# Nanobody mutants against an HTH arsR-type domain-containing protein

The target was an HTH arsR-type domain-containing protein from Kiloniella.

Target sequence: MSNIFKTLGDEGRLRLCLCCFQNPCSVSELSEATGQSQSLTSHNLRHLRDARILVSKKVGRQVHYELADDHIRHVIADMAHHVLEVHD

Starting nanobody, numbered sequentially along the chain: QVQLQESGGGLVQPGGSLRLSCAASGDTSGFKLMGWYRQAPGHQRELVAVKITYGLTFYTESVKGRFTISRDNARKMVYLQMNSLKPEDTAVYYCNAWASTRIGGGYEGYNYWGQGTQVTVSS

All structures and binding effects were computed rather than measured, with designs compared by a model's score for the interface.

## CDR2 and CDR1

The mutation F58→I, in CDR2 of the starting nanobody, was predicted to weaken binding greatly. F58 had rested against the target's helical residues R15 and C19, whereas the mutant could not be placed reliably. A shorter, branched side chain may be unable to cover the surface that a flat ring reaches. The starting design remained the parent.

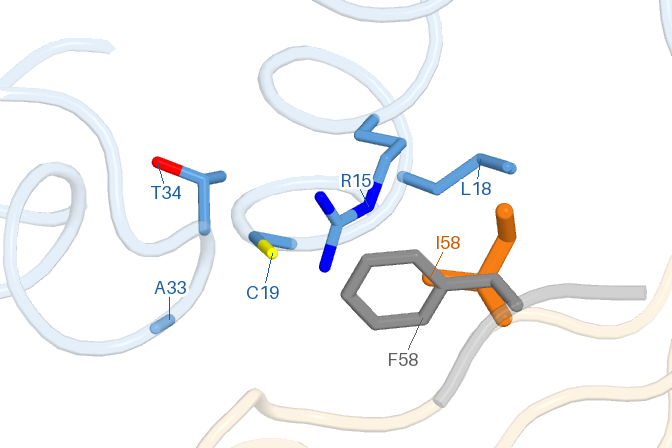
F58→I near target R15, L18, C19, A33 and T34, with the old side chain gray, the new one orange and target residues blue. Throughout, dashed lines are the polar contacts of just the one model drawn; only those that persist from model to model count as bonds in the text.

Y54→L, also in CDR2, scored about level with the parent and was not kept. The tyrosine had only grazed target V83, L84 and E85, and leucine sat more closely against L84 and E85. Closer nonpolar contact at this end of the helix apparently added little.

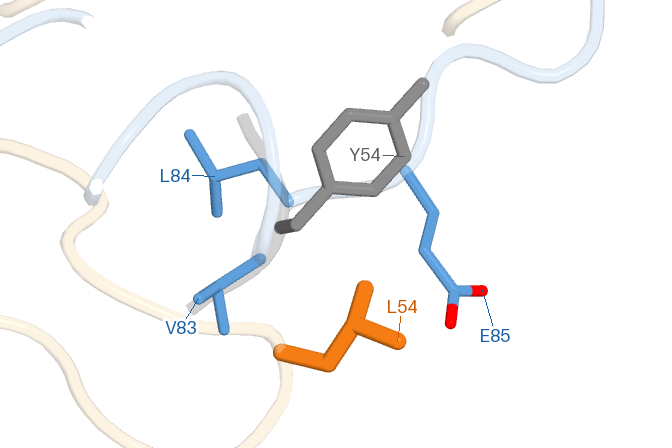
Y54→L near target V83, L84 and E85, with the parent laid onto the mutant's pose.

Combining L56→G in CDR2 with W98→Y in CDR3 left the modelled interaction essentially unchanged. The pose shifted, and position 56 traded faint contact with target L14 and L18 for equally faint contact with L84, E85 and V86. Y98 kept tryptophan's contacts with target F21, R73 and A77 but lost H74, while binder L33 gained target A77. Gains and losses may have cancelled, and the pair was set aside.

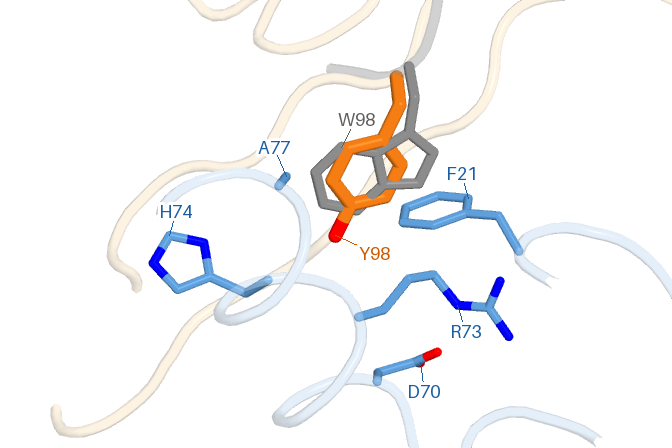
W98→Y among target F21, D70, R73, H74 and A77.

K32→I in CDR1 was strongly disfavored by the calculation. Lysine had lain along target A77 and H81, and without it the model found no dependable binding arrangement. Isoleucine lacks both the reach and the positive charge of lysine, either of which could matter on a helix that also carries the acidic D78. The parent retained K32.

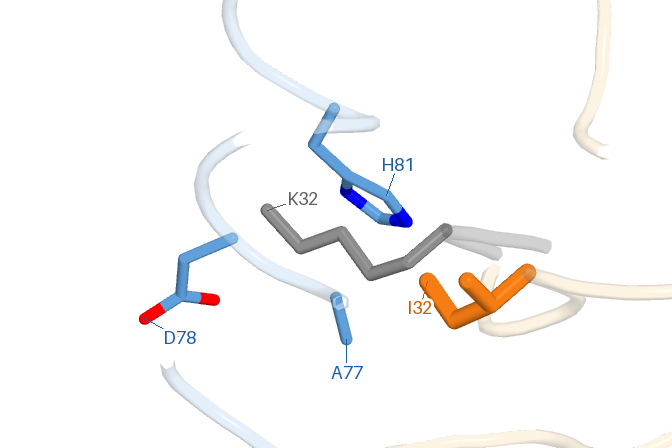
K32→I beside target A77, D78 and H81.

The CDR2 double mutant K51→L, G55→H was neither superior nor inferior by the score. Neither position touched the target consistently before or after mutation, which probably explains why such different side chains were tolerated. Neither mutation was carried forward.

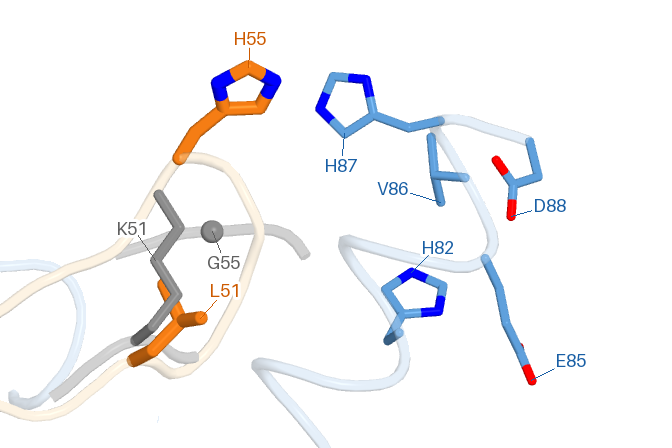
K51→L and G55→H, shown with target H82, E85, V86, H87 and D88.

A mutant with L33→Y in CDR1, L56→F in CDR2 and N111→F in CDR3 scored far below the parent and was discarded. Binder L33 had contacted target F21, L56 had brushed target L14 and L18, and N111 had hydrogen-bonded to target Q22. The mutant's placement was uncertain. Three new rings could have crowded the interface, and phenylalanine cannot supply asparagine's hydrogen bond, but the individual effects were not separable.

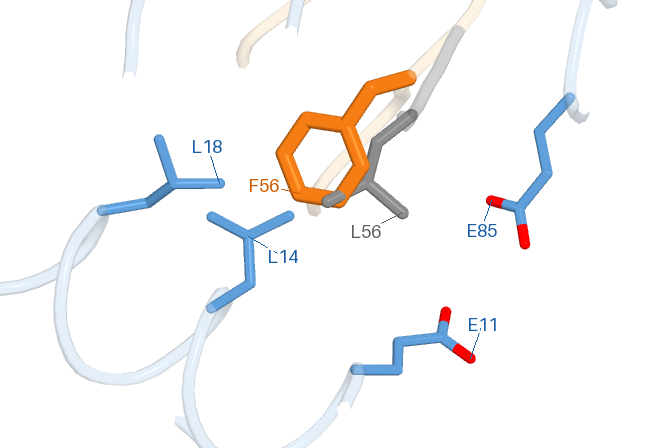
L56→F near target E11, L14, L18 and E85, with the mutant laid onto the parent's pose.

With L33→I, F58→L and Y107→V together, the modelled interaction became much weaker, and the parent was kept. The original side chains had met target F21 (from L33), R15 and C19 (from F58), and H74 (from Y107 in CDR3). No trustworthy complex emerged for the mutant. Losing the ring at 58 might have been enough, given F58→I, although the other two mutations could also have contributed.

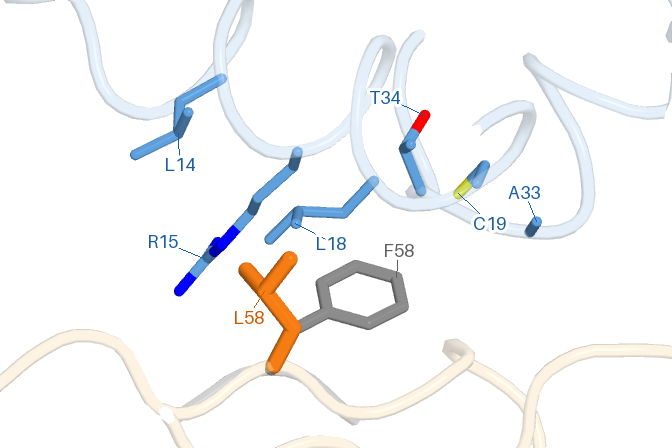
F58→L near target L14, R15, L18, C19, A33 and T34, with the mutant laid onto the parent's pose.

## CDR3 and the target helix bearing D70 to H81

E108→K in CDR3 was predicted to strengthen binding, and this mutant became the parent. Glutamate had made marginal contact with target H74, and lysine made marginal contact with target D70. No salt bridge appeared, so direct contacts did not explain the gain. Replacing a negative charge with a positive one near the acidic D70 may have improved the longer-range electrostatics.

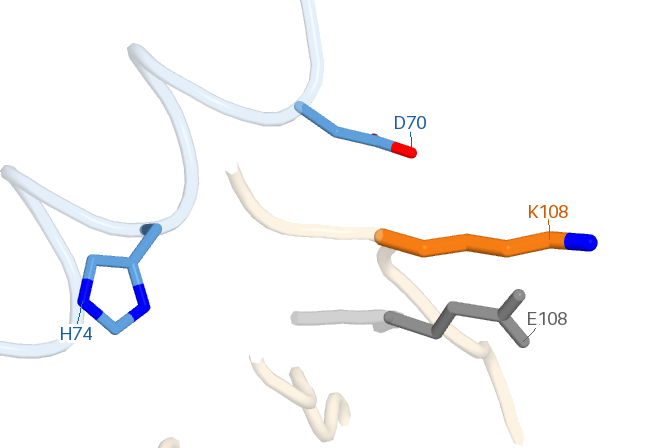
E108→K near target D70 and H74.

Adding T53→E in CDR2 with W98→Y and N111→D in CDR3 gave a mutant superior by the score, and all three were carried forward. D111 preserved the hydrogen bond to target Q22 and added a salt bridge to target R73. Y98 kept tryptophan's contacts with target F21, R73 and H74, reached A77, and hydrogen-bonded to the H74 backbone. E53 touched target H81 more lightly than threonine had. Elsewhere, framework Q44 gained a hydrogen bond to target E29, and binder S100 settled against target H74. The new polar bonds were a plausible source of the gain, but no mutation could be credited alone.

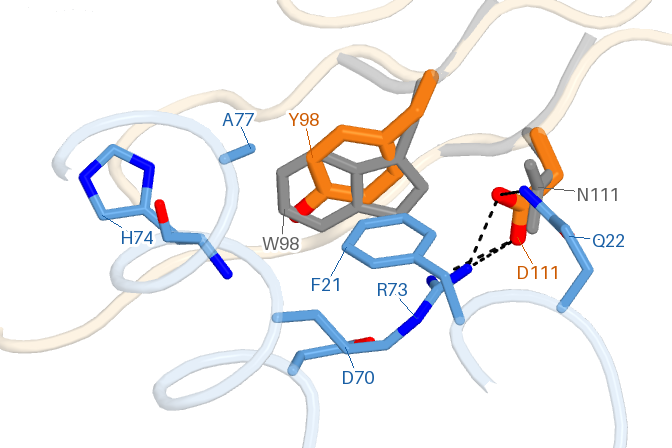
W98→Y and N111→D among target F21, Q22, D70, R73, H74 and A77.

## The CDR2 loop and its flanks

The CDR2 mutations Y54→W, T57→V and F58→Q were together predicted to weaken binding severely, and none was kept. In the parent, Y54 skimmed target L84 and E85, T57 had no lasting contact, and F58 covered target R15 and C19. The model could not position the mutant with confidence. Exchanging the ring at 58 for a polar amide was a likely cause, though the bulk of W54 or the change at 57 could not be excluded.

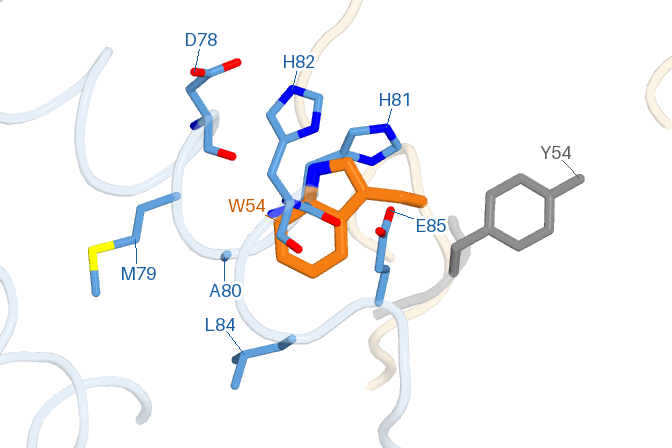
Y54→W near target D78, M79, A80, H81, H82, L84 and E85, with the mutant laid onto the parent's pose.

F58→I paired with G109→F in CDR3 was far inferior to the parent by the score and was dropped. The mutations affected F58's contact with target R15 and C19 and the position whose backbone hydrogen-bonded to target D70. Again the binding geometry was unresolved. Because F58→I had been very costly alone, this mutant said little about F109.

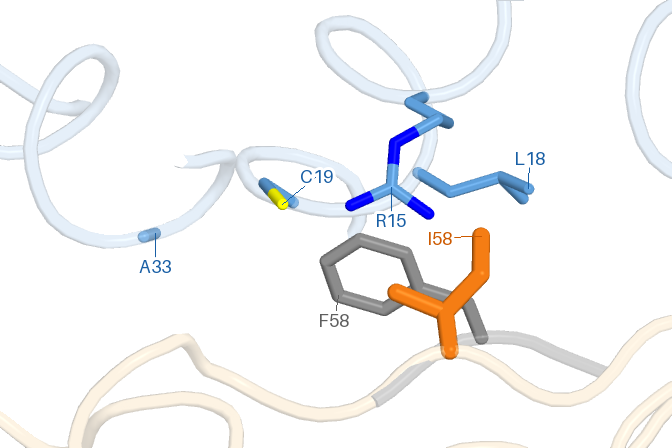
F58→I beside target R15, L18, C19 and A33.

The double mutant Y54→G, L56→G scored above the parent and replaced it. Where Y54 had only grazed target L84 and E85, G54 made a backbone hydrogen bond to target H81. Position 56 went from resting on target L84 to light contact with L84 and E85, and binder S100 lost its close packing against target H74. Removing the two side chains may have let CDR2 bend and bring its backbone up to the helix. Neither glycine was tested alone.

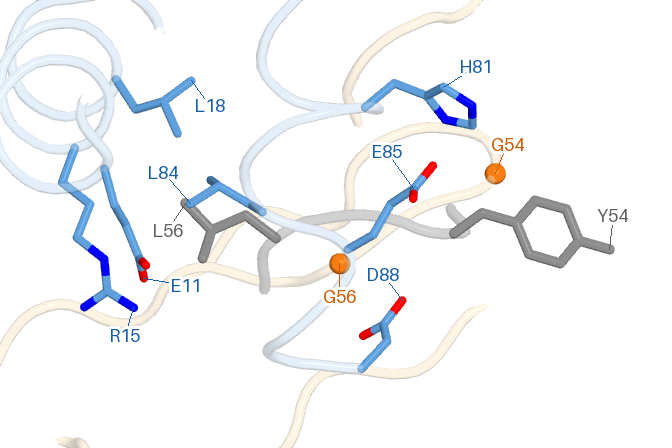
Y54→G and L56→G, shown with target E11, R15, L18, H81, L84, E85 and D88.

## CDR3 and CDR2 along the helical face

K108→Y with D111→L made the modelled interaction much weaker, so the parent stood. Y108 lost lysine's slight contact with target D70. L111 still lay against target Q22 but could form neither the hydrogen bond to it nor the salt bridge to target R73. Binder N96 also stopped packing against Q22, and the bond from the G109 backbone to D70 disappeared. The result suggested that this region favors charged, polar partners, without showing which mutation cost more.

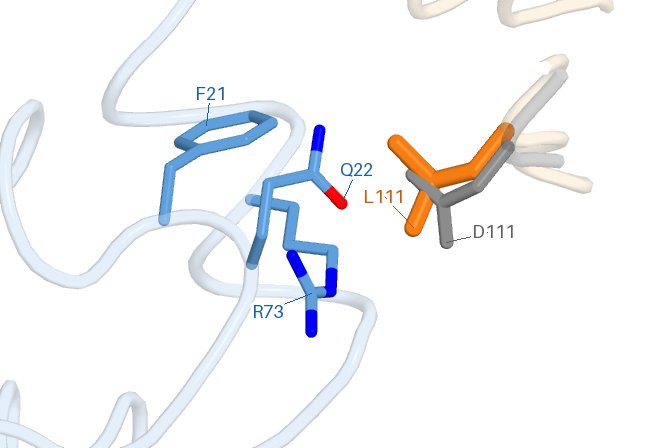
D111→L beside target F21, Q22 and R73.

E53→S in CDR2 had no appreciable effect on predicted binding and was not adopted. In this parent, residue 53 hydrogen-bonded to target H81 through its backbone, and serine did the same. The glutamate side chain therefore seemed dispensable.

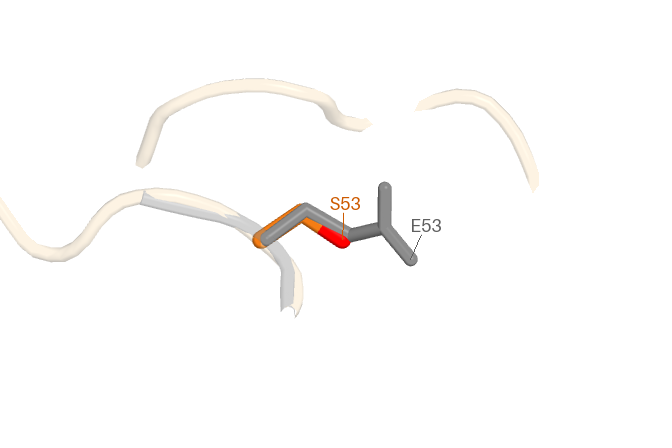
E53→S, with no target residue close enough to be drawn.

A99→T in CDR3 scored on a par with the parent, which kept its alanine. Although adjacent to binder Y98, neither side chain engaged the target steadily, so the added hydroxyl presumably found no partner there.

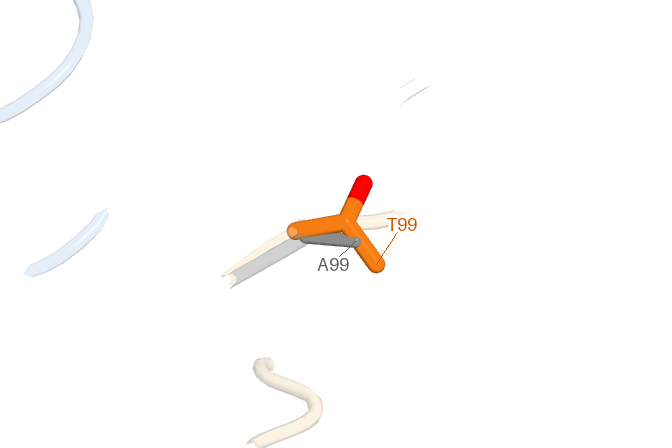
A99→T, with no target residue near enough to appear.

When E53→S and A99→T were combined, the calculation neither favored nor disfavored the mutant. The backbone bond from residue 53 to target H81 persisted, and residue 99 still had no stable contact. The two neutral mutations showed no sign of cooperating, and the parent was unchanged.

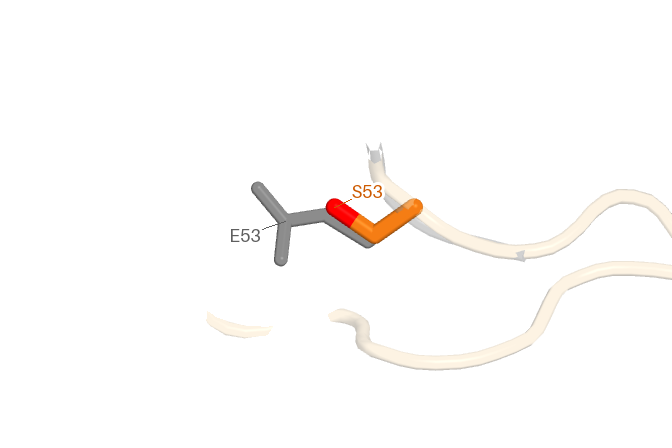
E53→S in the double mutant, with no target residue within drawing range.

I103→Y in CDR3 left predicted binding about the same and was not retained. Neither isoleucine nor tyrosine made a persistent contact, suggesting that a larger ring here had no target surface to use.

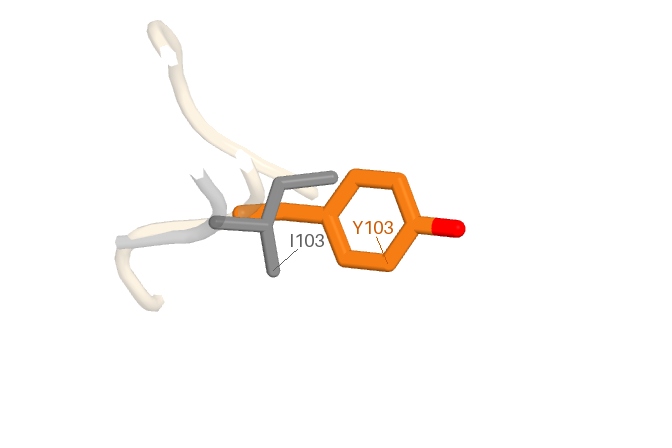
I103→Y, with no target residue close enough to be shown.

The mutant carrying F58→Y and Y107→F roughly matched the parent by the score and did not replace it. Y58 kept the contacts with target R15 and C19, added L18, and hydrogen-bonded to the backbone of target A33. F107 lay against target H74 as tyrosine had. Binder G54 lost its backbone bond to target H81, perhaps offsetting the additions. Both positions thus tolerated a different aromatic residue, consistent with the ring mattering more than the hydroxyl.

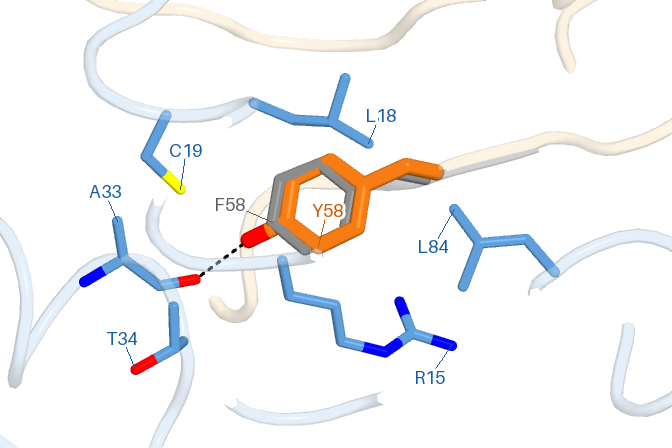
F58→Y among target R15, L18, C19, A33, T34 and L84.

G109→R in CDR3 was disfavored by the calculation and was not kept. Glycine's backbone hydrogen bond to target D70 gave way to glancing contacts with D70, H71 and H74, and binder N96 lost its packing against target Q22. Despite its charge, arginine formed no salt bridge with D70. A bulky side chain probably disturbed the close backbone approach that glycine allowed.

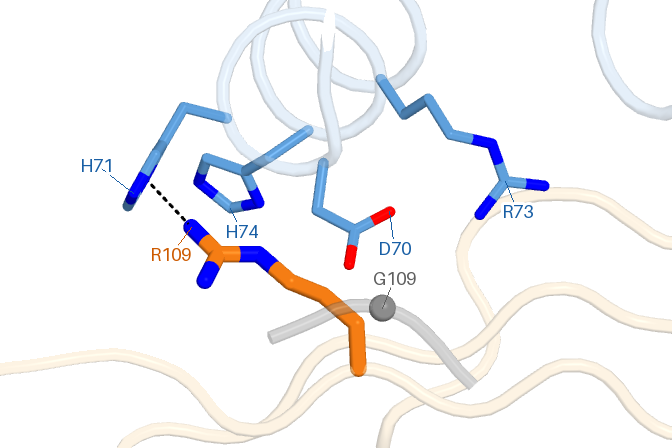
G109→R near target D70, H71, R73 and H74.

## The complete interface

The best design overall carried T53→E, Y54→G, L56→G, W98→Y, E108→K and N111→D. It scored far above the starting nanobody, and its interface was predicted with confidence.

Final sequence: QVQLQESGGGLVQPGGSLRLSCAASGDTSGFKLMGWYRQAPGHQRELVAVKIEGGGTFYTESVKGRFTISRDNARKMVYLQMNSLKPEDTAVYYCNAYASTRIGGGYKGYDYWGQGTQVTVSS

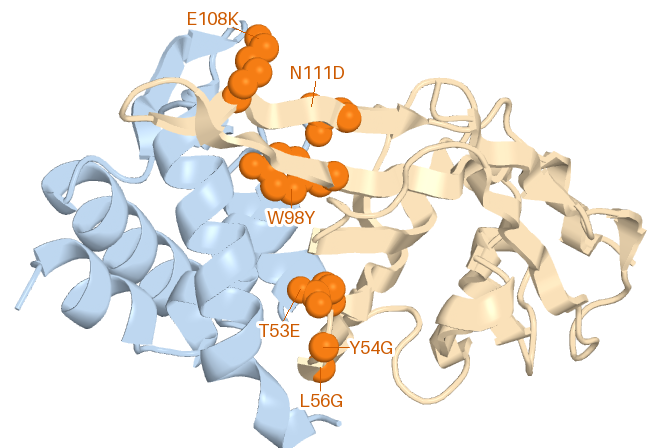
The whole final complex, with the target pale blue, the binder pale orange and side chains that differ from the start as orange spheres.

The predictions favored an aromatic ring at binder position 58 against target R15 and C19. Phenylalanine and tyrosine both served, whereas every mutant with isoleucine, leucine or glutamine there scored far lower. They also favored the long, basic K32, which in the final model lay against target A77 and formed a salt bridge with D78. Beside it, binder L33 and the aromatic Y98 shared target F21 and A77, while a ring at 107 covered target H74.

In CDR3, the calculation preferred charges complementary to the target: lysine at 108 near D70 and, as part of a combined mutation, aspartate at 111 bonded to Q22 and R73. It also preferred glycine at 109, whose backbone reached D70. In CDR2, paired glycines at 54 and 56 were favored, with the backbone of 53 and 54 bonding to target H81. Unmutated framework residues completed the modelled interface, with Y37 and W113 against target Q22, Q44 and R45 bonded to the N23–P24 loop, and E61 bonded to the backbone of target A33.

The changes to avoid, on these predictions, were loss of the ring at 58, isoleucine at 32, bulk at 109 and, with less certainty because they came only in combinations, hydrophobic residues at 111. The substitutions tried at the noncontacting positions 51, 55, 99 and 103 offered no predicted benefit.